# A helical minibinder against RNA 2',3'-cyclic phosphodiesterase

The target is an RNA 2',3'-cyclic phosphodiesterase from Alphaproteobacteria. The site combines strands bearing aromatic and charged side chains with loops rich in histidine and arginine.

Target sequence: MSLRLFAALPIPPDTARELKRLQKGVPGARWRPLENFHITLRFFGDVEDRQLEDLDGELSSIILPQFTFELGIANWFGKAEPHTLWMGVTAPEPLSALNLACEKAARRTGLKADPRHFKPHVTLAYLHHTPEEKLRRFVERTLDYRSGALMAQYFSLYKSHPRHGEANIYEPIADYPLG

The starting binder, 72 residues long: RLLTPAEQRAAVADLARFFRSGGSADELARRVLDVSDSRDEARSLWDAFARSMGLSDDEVFDLYEQLDEYMQ

In silico complex, binder last:
């Protein structure tokens, strides 16, 4: 038996509601539900039940200070065809250290290394047939949005539950305190 | 870093064979990551696979969600 797991920082409810209010005016967007907003630290993929205890143990061993971060400046991925609309994160060194610690925990559990450059963000929508002009207007309309300082006091391990035709359900299964 | 057209065709064929054998979305996404070195390349390969299978819009977004989880 295997579980689809990732480590993430959750988005506080008030901030999630602010992001929800921005989710408009982009044709072809499949908007993320506000309960799914998060900053992924490390996606672990398909983890077998026998690996879960090791992963939990390694994540529990992380000792890093609490830190602040801020959301702001929307952008998108997809040069030829836009595919993901996201909100940016001012990424202090502690956030990068937490990502690296989660990567090391994955490696010690026997998971394959993730060679991708860490680019923290909050996904707002997946995009299909979205005109680039509409995305530029979205970025312009939201240019002044800032979450203000948010405190990372813990990070969480989530189980992802795929659904047909609907957004995945993210179930928090463990929290790991910082500081 | 970029796949050649021949490499992309081979990758799409591998994904289709795995999908037809009952392979999971997790393993499909992982296979895309194994041959891709950027989000754009991974999304392009996933899109080419999805189009080759004749998937509905909902099925396409289901696949985008799986790929994005791996690219986050």
């Amino acid at each position: 038996m295997s579980l689809r797991l990732f480590a993430a920082l959750p988005i506080p409810p008030d901030t999630a509601r602010e992001l929800k209010r921005l989710q408009k005016g982009v044709p072809g967007a499949r908007w993320r539900p506000l309960e799914n907003f998060h900053i992924t630290l490390r996606f672990f993929g398909d983890v077998e039940d026998r690996q879960l205890e090791d992963l939990d143990g390694e994540l529990s061993s992380i000792i890093l200070p609490q830190f602040t971060f801020e959301l702001g400046i929307a952008n998108w991925f997809g040069k030829a065809e836009p595919h993901t609309l996201w909100m940016g994160v001012t990424a202090p060194e502690p956030l990068s250290a937490l990502n690296l610690a989660c990567e090391k925990a994955a490696r010690r559990t026997g998971l394959k290394a993730d060679p991708r450059h860490f680019k923290p963000h909050v996904t707002l929508a997946y995009l299909h047939h979205t005109p680039e002009e509409k995305l530029r207007r979205f970025v312009e309309r939201t240019l002044d949005y800032r979450s203000g300082a948010l405190m990372a006091q813990y990070f969480s391990l989530y189980k992802s539950h795929p659904r047909h035709g609907e957004a995945n359900i993210y179930e928090p299964i463990a929290d790991y305190p910082l500081g | 870093r970029l796949l050649t057209p021949a490499e992309q065709r081979a990758a799409v064929a591998d994904l289709a064979r795995f999908f037809r054998s009952g392979g999971s979305a997790d393993e499909l996404a992982r296979r895309v990551l194994d041959v891709s070195d950027s989000r754009d390349e991974a999304r392009s390969l996933w899109d080419a696979f999805a189009r080759s299978m004749g998937l509905s819009d909902d099925e396409v977004f289901d696949l985008y969600e799986q790929l994005d989880e791996y690219m986050q």

All structures and binding changes described here come from computational prediction, and none has been measured. Each mutant makes one or more swaps in the template, the best binder so far.

## Helix 3 beside the target's His83

The mutant p.Arg43Val is predicted to bind more tightly and becomes the template. The arginine rests against the target's His83 and hydrogen-bonds to its Leu127 backbone, while valine keeps only the His83 contact. The binder's Asp47 also stops crowding the target's Glu81, so reduced repulsion may contribute.

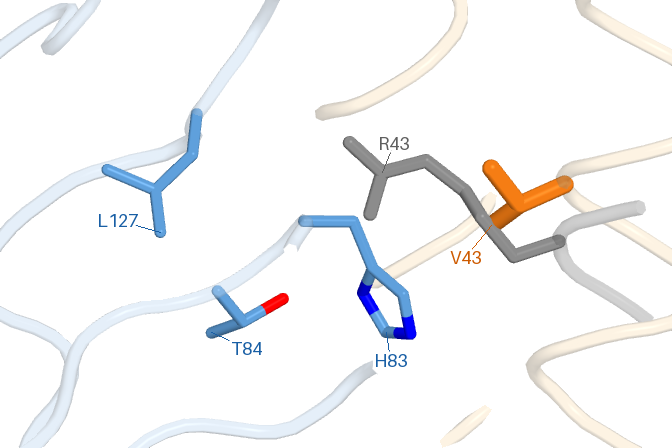
The p.Arg43Val swap with target His83, Thr84 and Leu127, showing the old side chain in gray, the new in orange and target residues in blue. Dashes in these pictures mark polar contacts in a single prediction; the text counts only contacts that most of the models share.

With p.Ser44Arg, predicted binding is about the same, and the template stays. Neither side chain makes a lasting contact with the target, which probably explains the indifference.

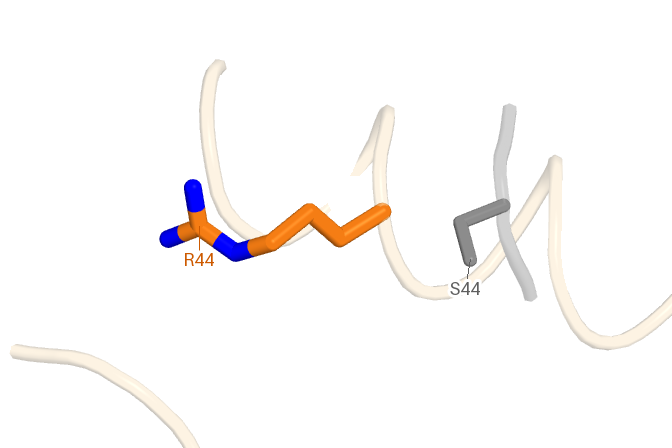
The p.Ser44Arg swap, with no target residue near enough to draw.

## Helix 4 across the strands

The p.Glu69Trp swap is predicted to be harmful. Glutamate forms a salt bridge with the target's Arg4 and hydrogen bonds with its Ser160, Asn168 and Tyr170. Tryptophan preserves only the contact with target Phe43, and the binder's Gln66 loses its side-chain hydrogen bonds too. An aromatic ring apparently cannot replace a carboxylate among so many donors.

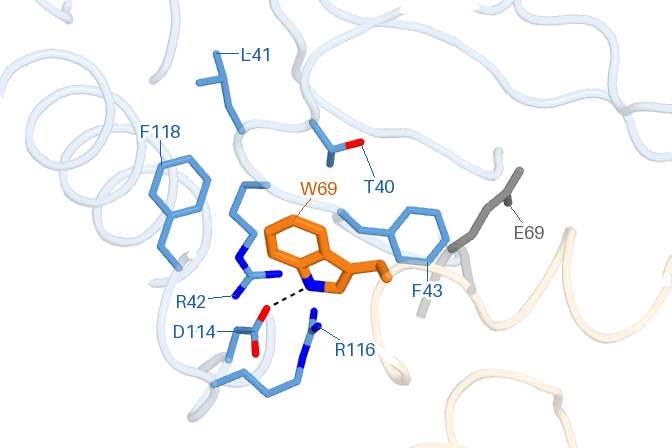
The p.Glu69Trp swap, with target residues including Thr40, Phe43 and Arg116.

For p.Arg30Ala + p.Glu69Phe + p.Met71Arg, the prediction is far weaker binding. The mutant cannot be placed reliably, so its contacts are unknown. It removes the side chains behind both the Glu69 network and a salt bridge from binder Arg30 to target Asp46, but no single swap can be blamed.

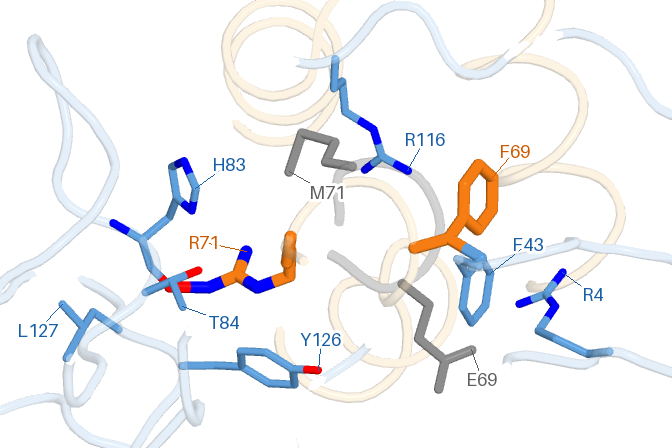
The p.Glu69Phe + p.Met71Arg swaps, with target residues including Arg4, Phe43, His83 and Arg116.

The combination p.Leu2Pro + p.Trp46Phe + p.Asp68Ala is predicted to be helpful, and all three swaps enter the template. Positions 2 and 46 make no stable target contact before or after. Alanine at 68 gives up a hydrogen bond to the target's Tyr126 but still lies against it. Elsewhere, binder Asp40 gains a bond to the target's Lys79 backbone, and binder Asp62 pairs with target Arg30. The credit belongs to the set.

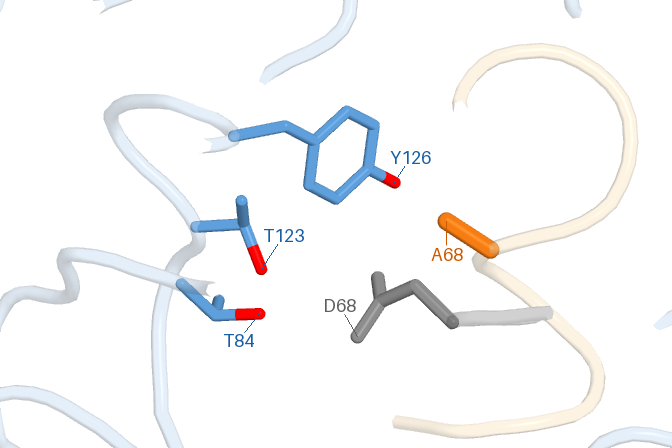
The p.Asp68Ala swap with target Thr84, Thr123 and Tyr126.

On this template, p.Glu69Ala is predicted to bind far more weakly. No dependable arrangement of the complex emerges. A methyl group cannot supply glutamate's salt bridge or hydrogen bonds, and their absence is the likely cause.

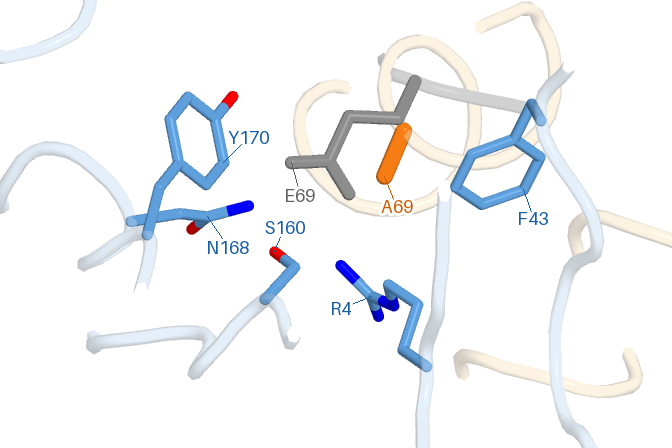
The p.Glu69Ala mutant laid onto the template's pose, with target Arg4, Phe43, Ser160, Asn168 and Tyr170.

The mutant p.Val43Gln + p.Glu65Tyr + p.Leu67Gln shows a large fall in predicted binding, and its placement is uncertain. In the template, Val43 touches target His83, Leu67 only grazes target Arg4, and Glu65 forms salt bridges with target Arg30 and Arg32. Losing that acid is a plausible cost, although it is not tested alone.

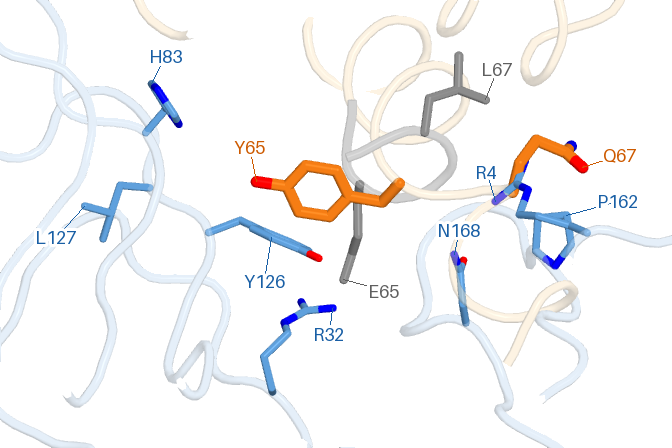
The p.Glu65Tyr + p.Leu67Gln swaps laid onto the template's pose, with target residues including Arg4, Arg32 and Tyr126.

## Around the target's His83

With p.Arg39Asp, the binder is predicted to bind far more tightly, and this mutant becomes the template. Arginine lies against the target's Phe77 and bonds to its His117 backbone. Aspartate instead touches and hydrogen-bonds to target His83, which binder Val43 leaves. The neighboring Asp40 also gains contacts with the target's Lys79 and Ala80. A short acceptor seems to suit the histidine and may let helix 3 settle against this loop.

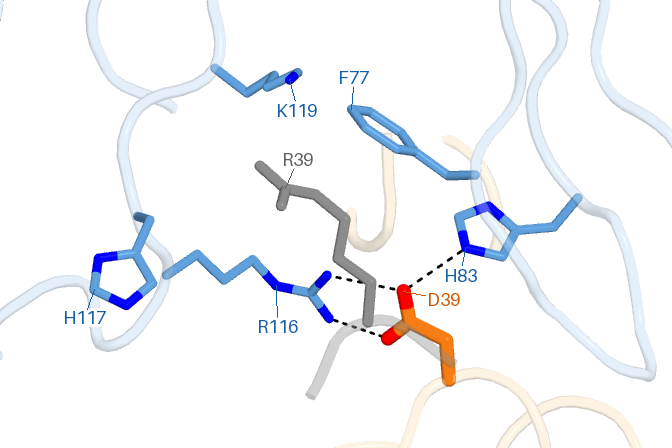
The p.Arg39Asp swap, with target residues including Phe77, His83 and His117.

The p.Met71Tyr swap is predicted to be very harmful. Methionine now sits against target His83, whereas tyrosine merely brushes target Arg116 and His121. The binder's Tyr64 also loses its packing against target Arg30 and Leu127. A flexible chain may fit here where a rigid ring does not.

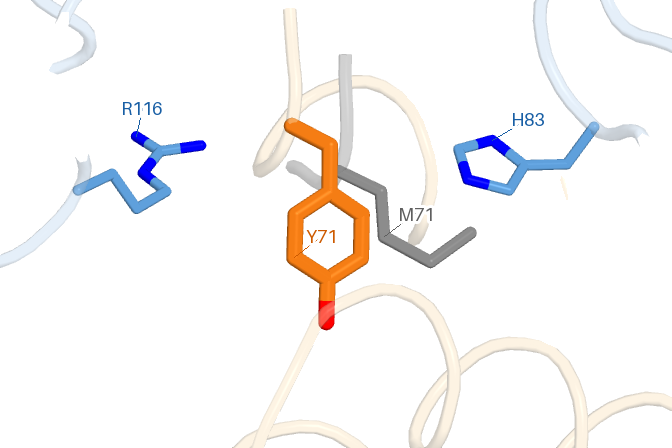
The p.Met71Tyr swap with target His83 and Arg116.

## Between the target's Glu81 and His128

The set p.Arg30Asn + p.Asp47His + p.Met71Thr is expected to bind far more weakly. Asparagine reduces the salt bridge with target Asp46 to a hydrogen bond. Histidine trades hydrogen bonds with target His128 and His129 for contact with target Glu81. Threonine fails to reach target His83, which binder Asp39 also releases. Any of these losses could contribute.

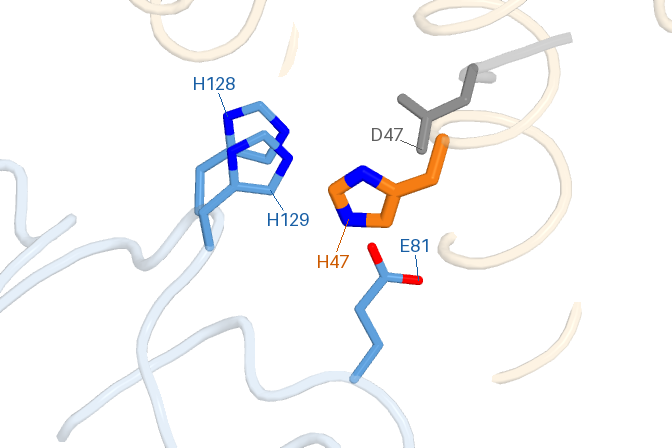
The p.Asp47His swap with target Glu81, His128 and His129.

Taken alone, p.Asp47Gln is predicted to weaken binding. Glutamine removes a like-charge pairing with target Glu81 and rests against it, but the bonds to target His128 and His129 disappear, as does the hold of binder Asp39 on target His83. Those bonds appear to be worth more than the relief from repulsion.

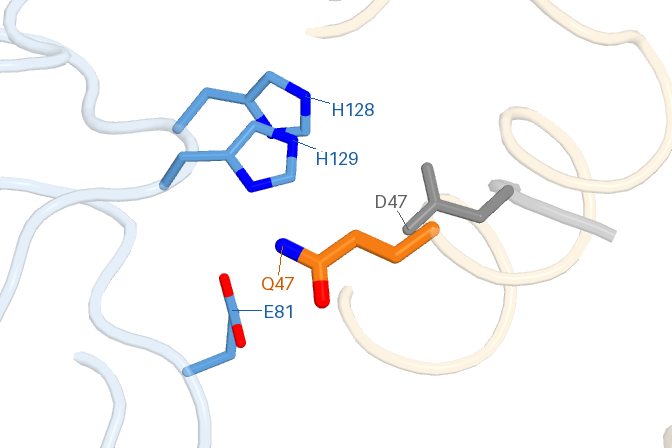
The p.Asp47Gln swap with target Glu81, His128 and His129.

For p.Leu33Tyr + p.Asp47Leu + p.Tyr64Asn, modelled binding is weaker, and the binder shifts. Position 33 has no lasting target contact either way. Leucine at 47 behaves like glutamine, and binder Asp39 again leaves target His83. Tyrosine at 64 contacts the target's Arg30, Leu127 and His128, while asparagine only skims its Tyr126. The separate effects cannot be resolved.

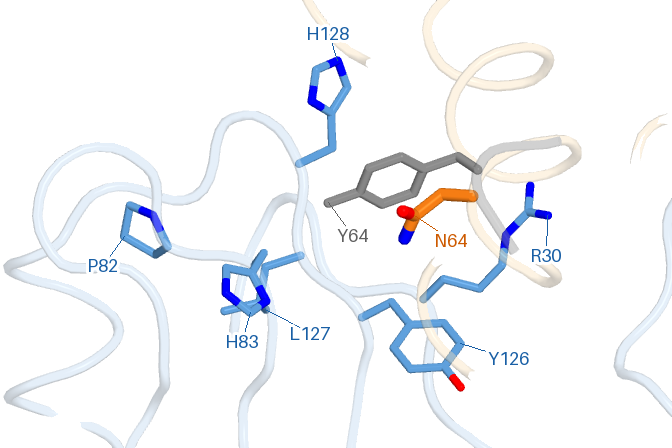
The p.Tyr64Asn swap, with target residues including Arg30, Tyr126, Leu127 and His128.

## The target's His164 loop

Together, p.Asp39Glu + p.Val60Ile + p.Asp62Gly are predicted to be very harmful. Glutamate keeps the contacts with target His83, and position 60 stays at the fringe of target His128. Glycine loses aspartate's hydrogen bonds to target His164 and the Gly165 backbone, and it may also loosen helix 4. That makes position 62 the main suspect, without isolating it.

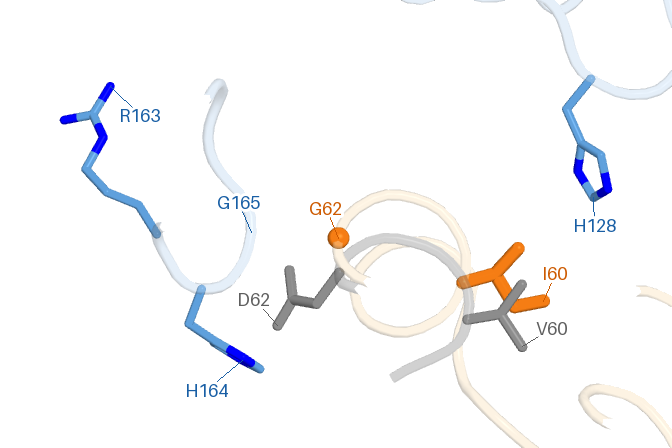
The p.Val60Ile + p.Asp62Gly swaps with target His128, Arg163, His164 and Gly165.

## The target's Arg4 and Phe43

The charge reversal p.Asp26Arg is predicted to bind far more weakly. Aspartate pairs with the target's Arg4 while lying near its Asp46. Arginine pairs with Asp46 instead and brings a positive charge beside Arg4. The binder shifts, and its Asp39 loses target His83, suggesting that the two salt bridges are not interchangeable.

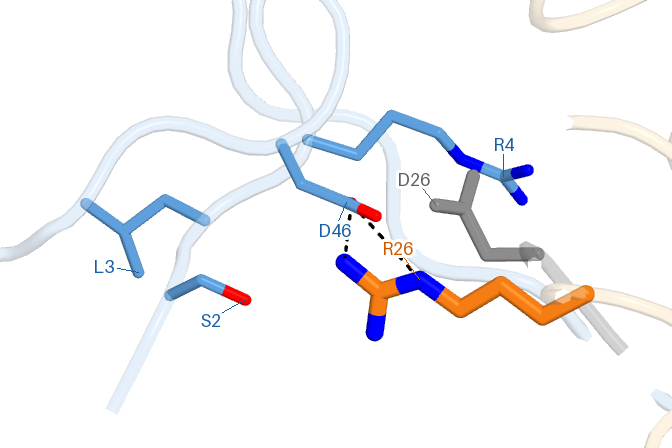
The p.Asp26Arg swap with target Ser2, Leu3, Arg4 and Asp46.

In the template carrying Asp39, p.Glu69Ala causes a large loss of predicted binding. This time the complex can be modelled. Alanine still touches target Phe43 but has no bonds to target Arg4, Ser160, Asn168 or Tyr170, supporting the inference that the polar network is what matters.

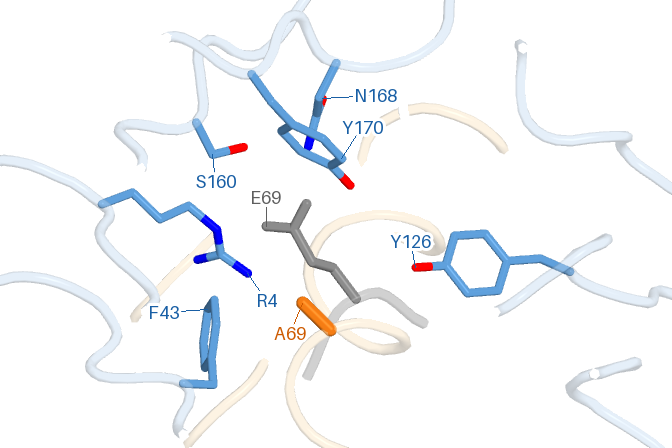
The p.Glu69Ala swap, with target residues including Arg4, Phe43, Ser160, Asn168 and Tyr170.

The mutant p.Asp26Asn + p.Phe61Tyr + p.Tyr70Leu is predicted to bind far more weakly, with no trustworthy placement. Asparagine removes a charge facing target Arg4. The other swaps alter aromatic contacts, those of Phe61 with target Arg30, Gly165 and Glu166, and that of Tyr70 with target Phe43. The contacts cannot tell which change dominates.

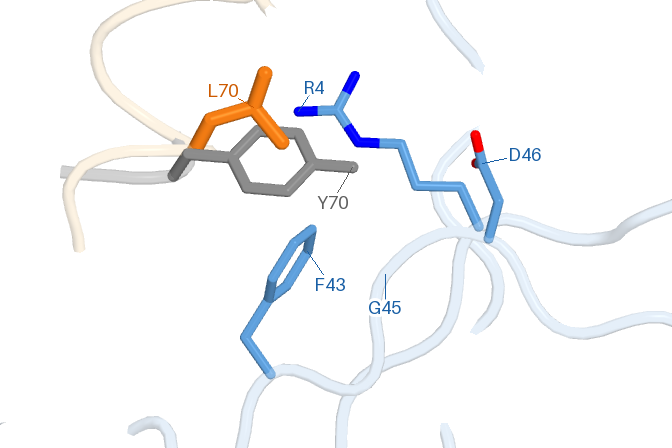
The p.Tyr70Leu swap with target Arg4, Phe43, Gly45 and Asp46.

## The whole interface

The best design of the series carries p.Leu2Pro + p.Arg39Asp + p.Arg43Val + p.Trp46Phe + p.Asp68Ala. Its interface is modelled with confidence, and it is predicted to bind far more tightly than the starting binder.

Its sequence: RPLTPAEQRAAVADLARFFRSGGSADELARRVLDVSDSDDEAVSLFDAFARSMGLSDDEVFDLYEQLAEYMQ

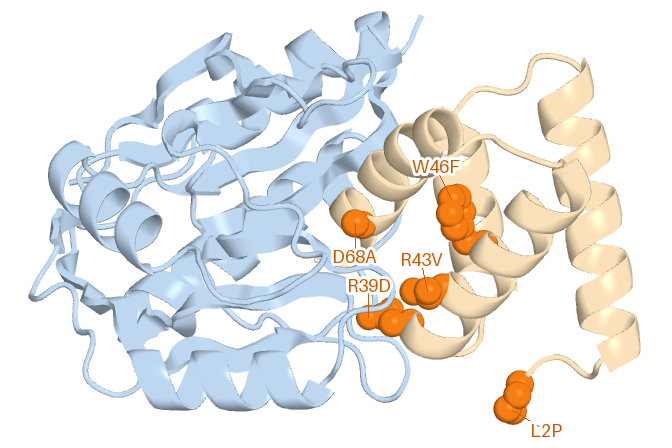
The final complex, with the target pale blue, the binder pale orange and side chains that differ from the start as orange spheres.

The predictions favor a binder that presents carboxylates to this target's arginines and histidines. Single swaps support Glu69 in the polar cluster around target Arg4, Asp26 beside that same arginine, Asp39 at target His83, and Asp47 at target His128 and His129. They also favor methionine over tyrosine at binder position 71, and valine over arginine at 43.

Combined swaps give less direct support for the binder's acidic Asp62 and Glu65, its aromatic Phe61, Tyr64 and Tyr70, its small Ala68, and its Arg30 opposite target Asp46. The predictions argue against replacing Glu69 with a hydrophobic residue, reversing the charge at 26, or removing a hydrogen-bonded acid merely because another acid lies nearby.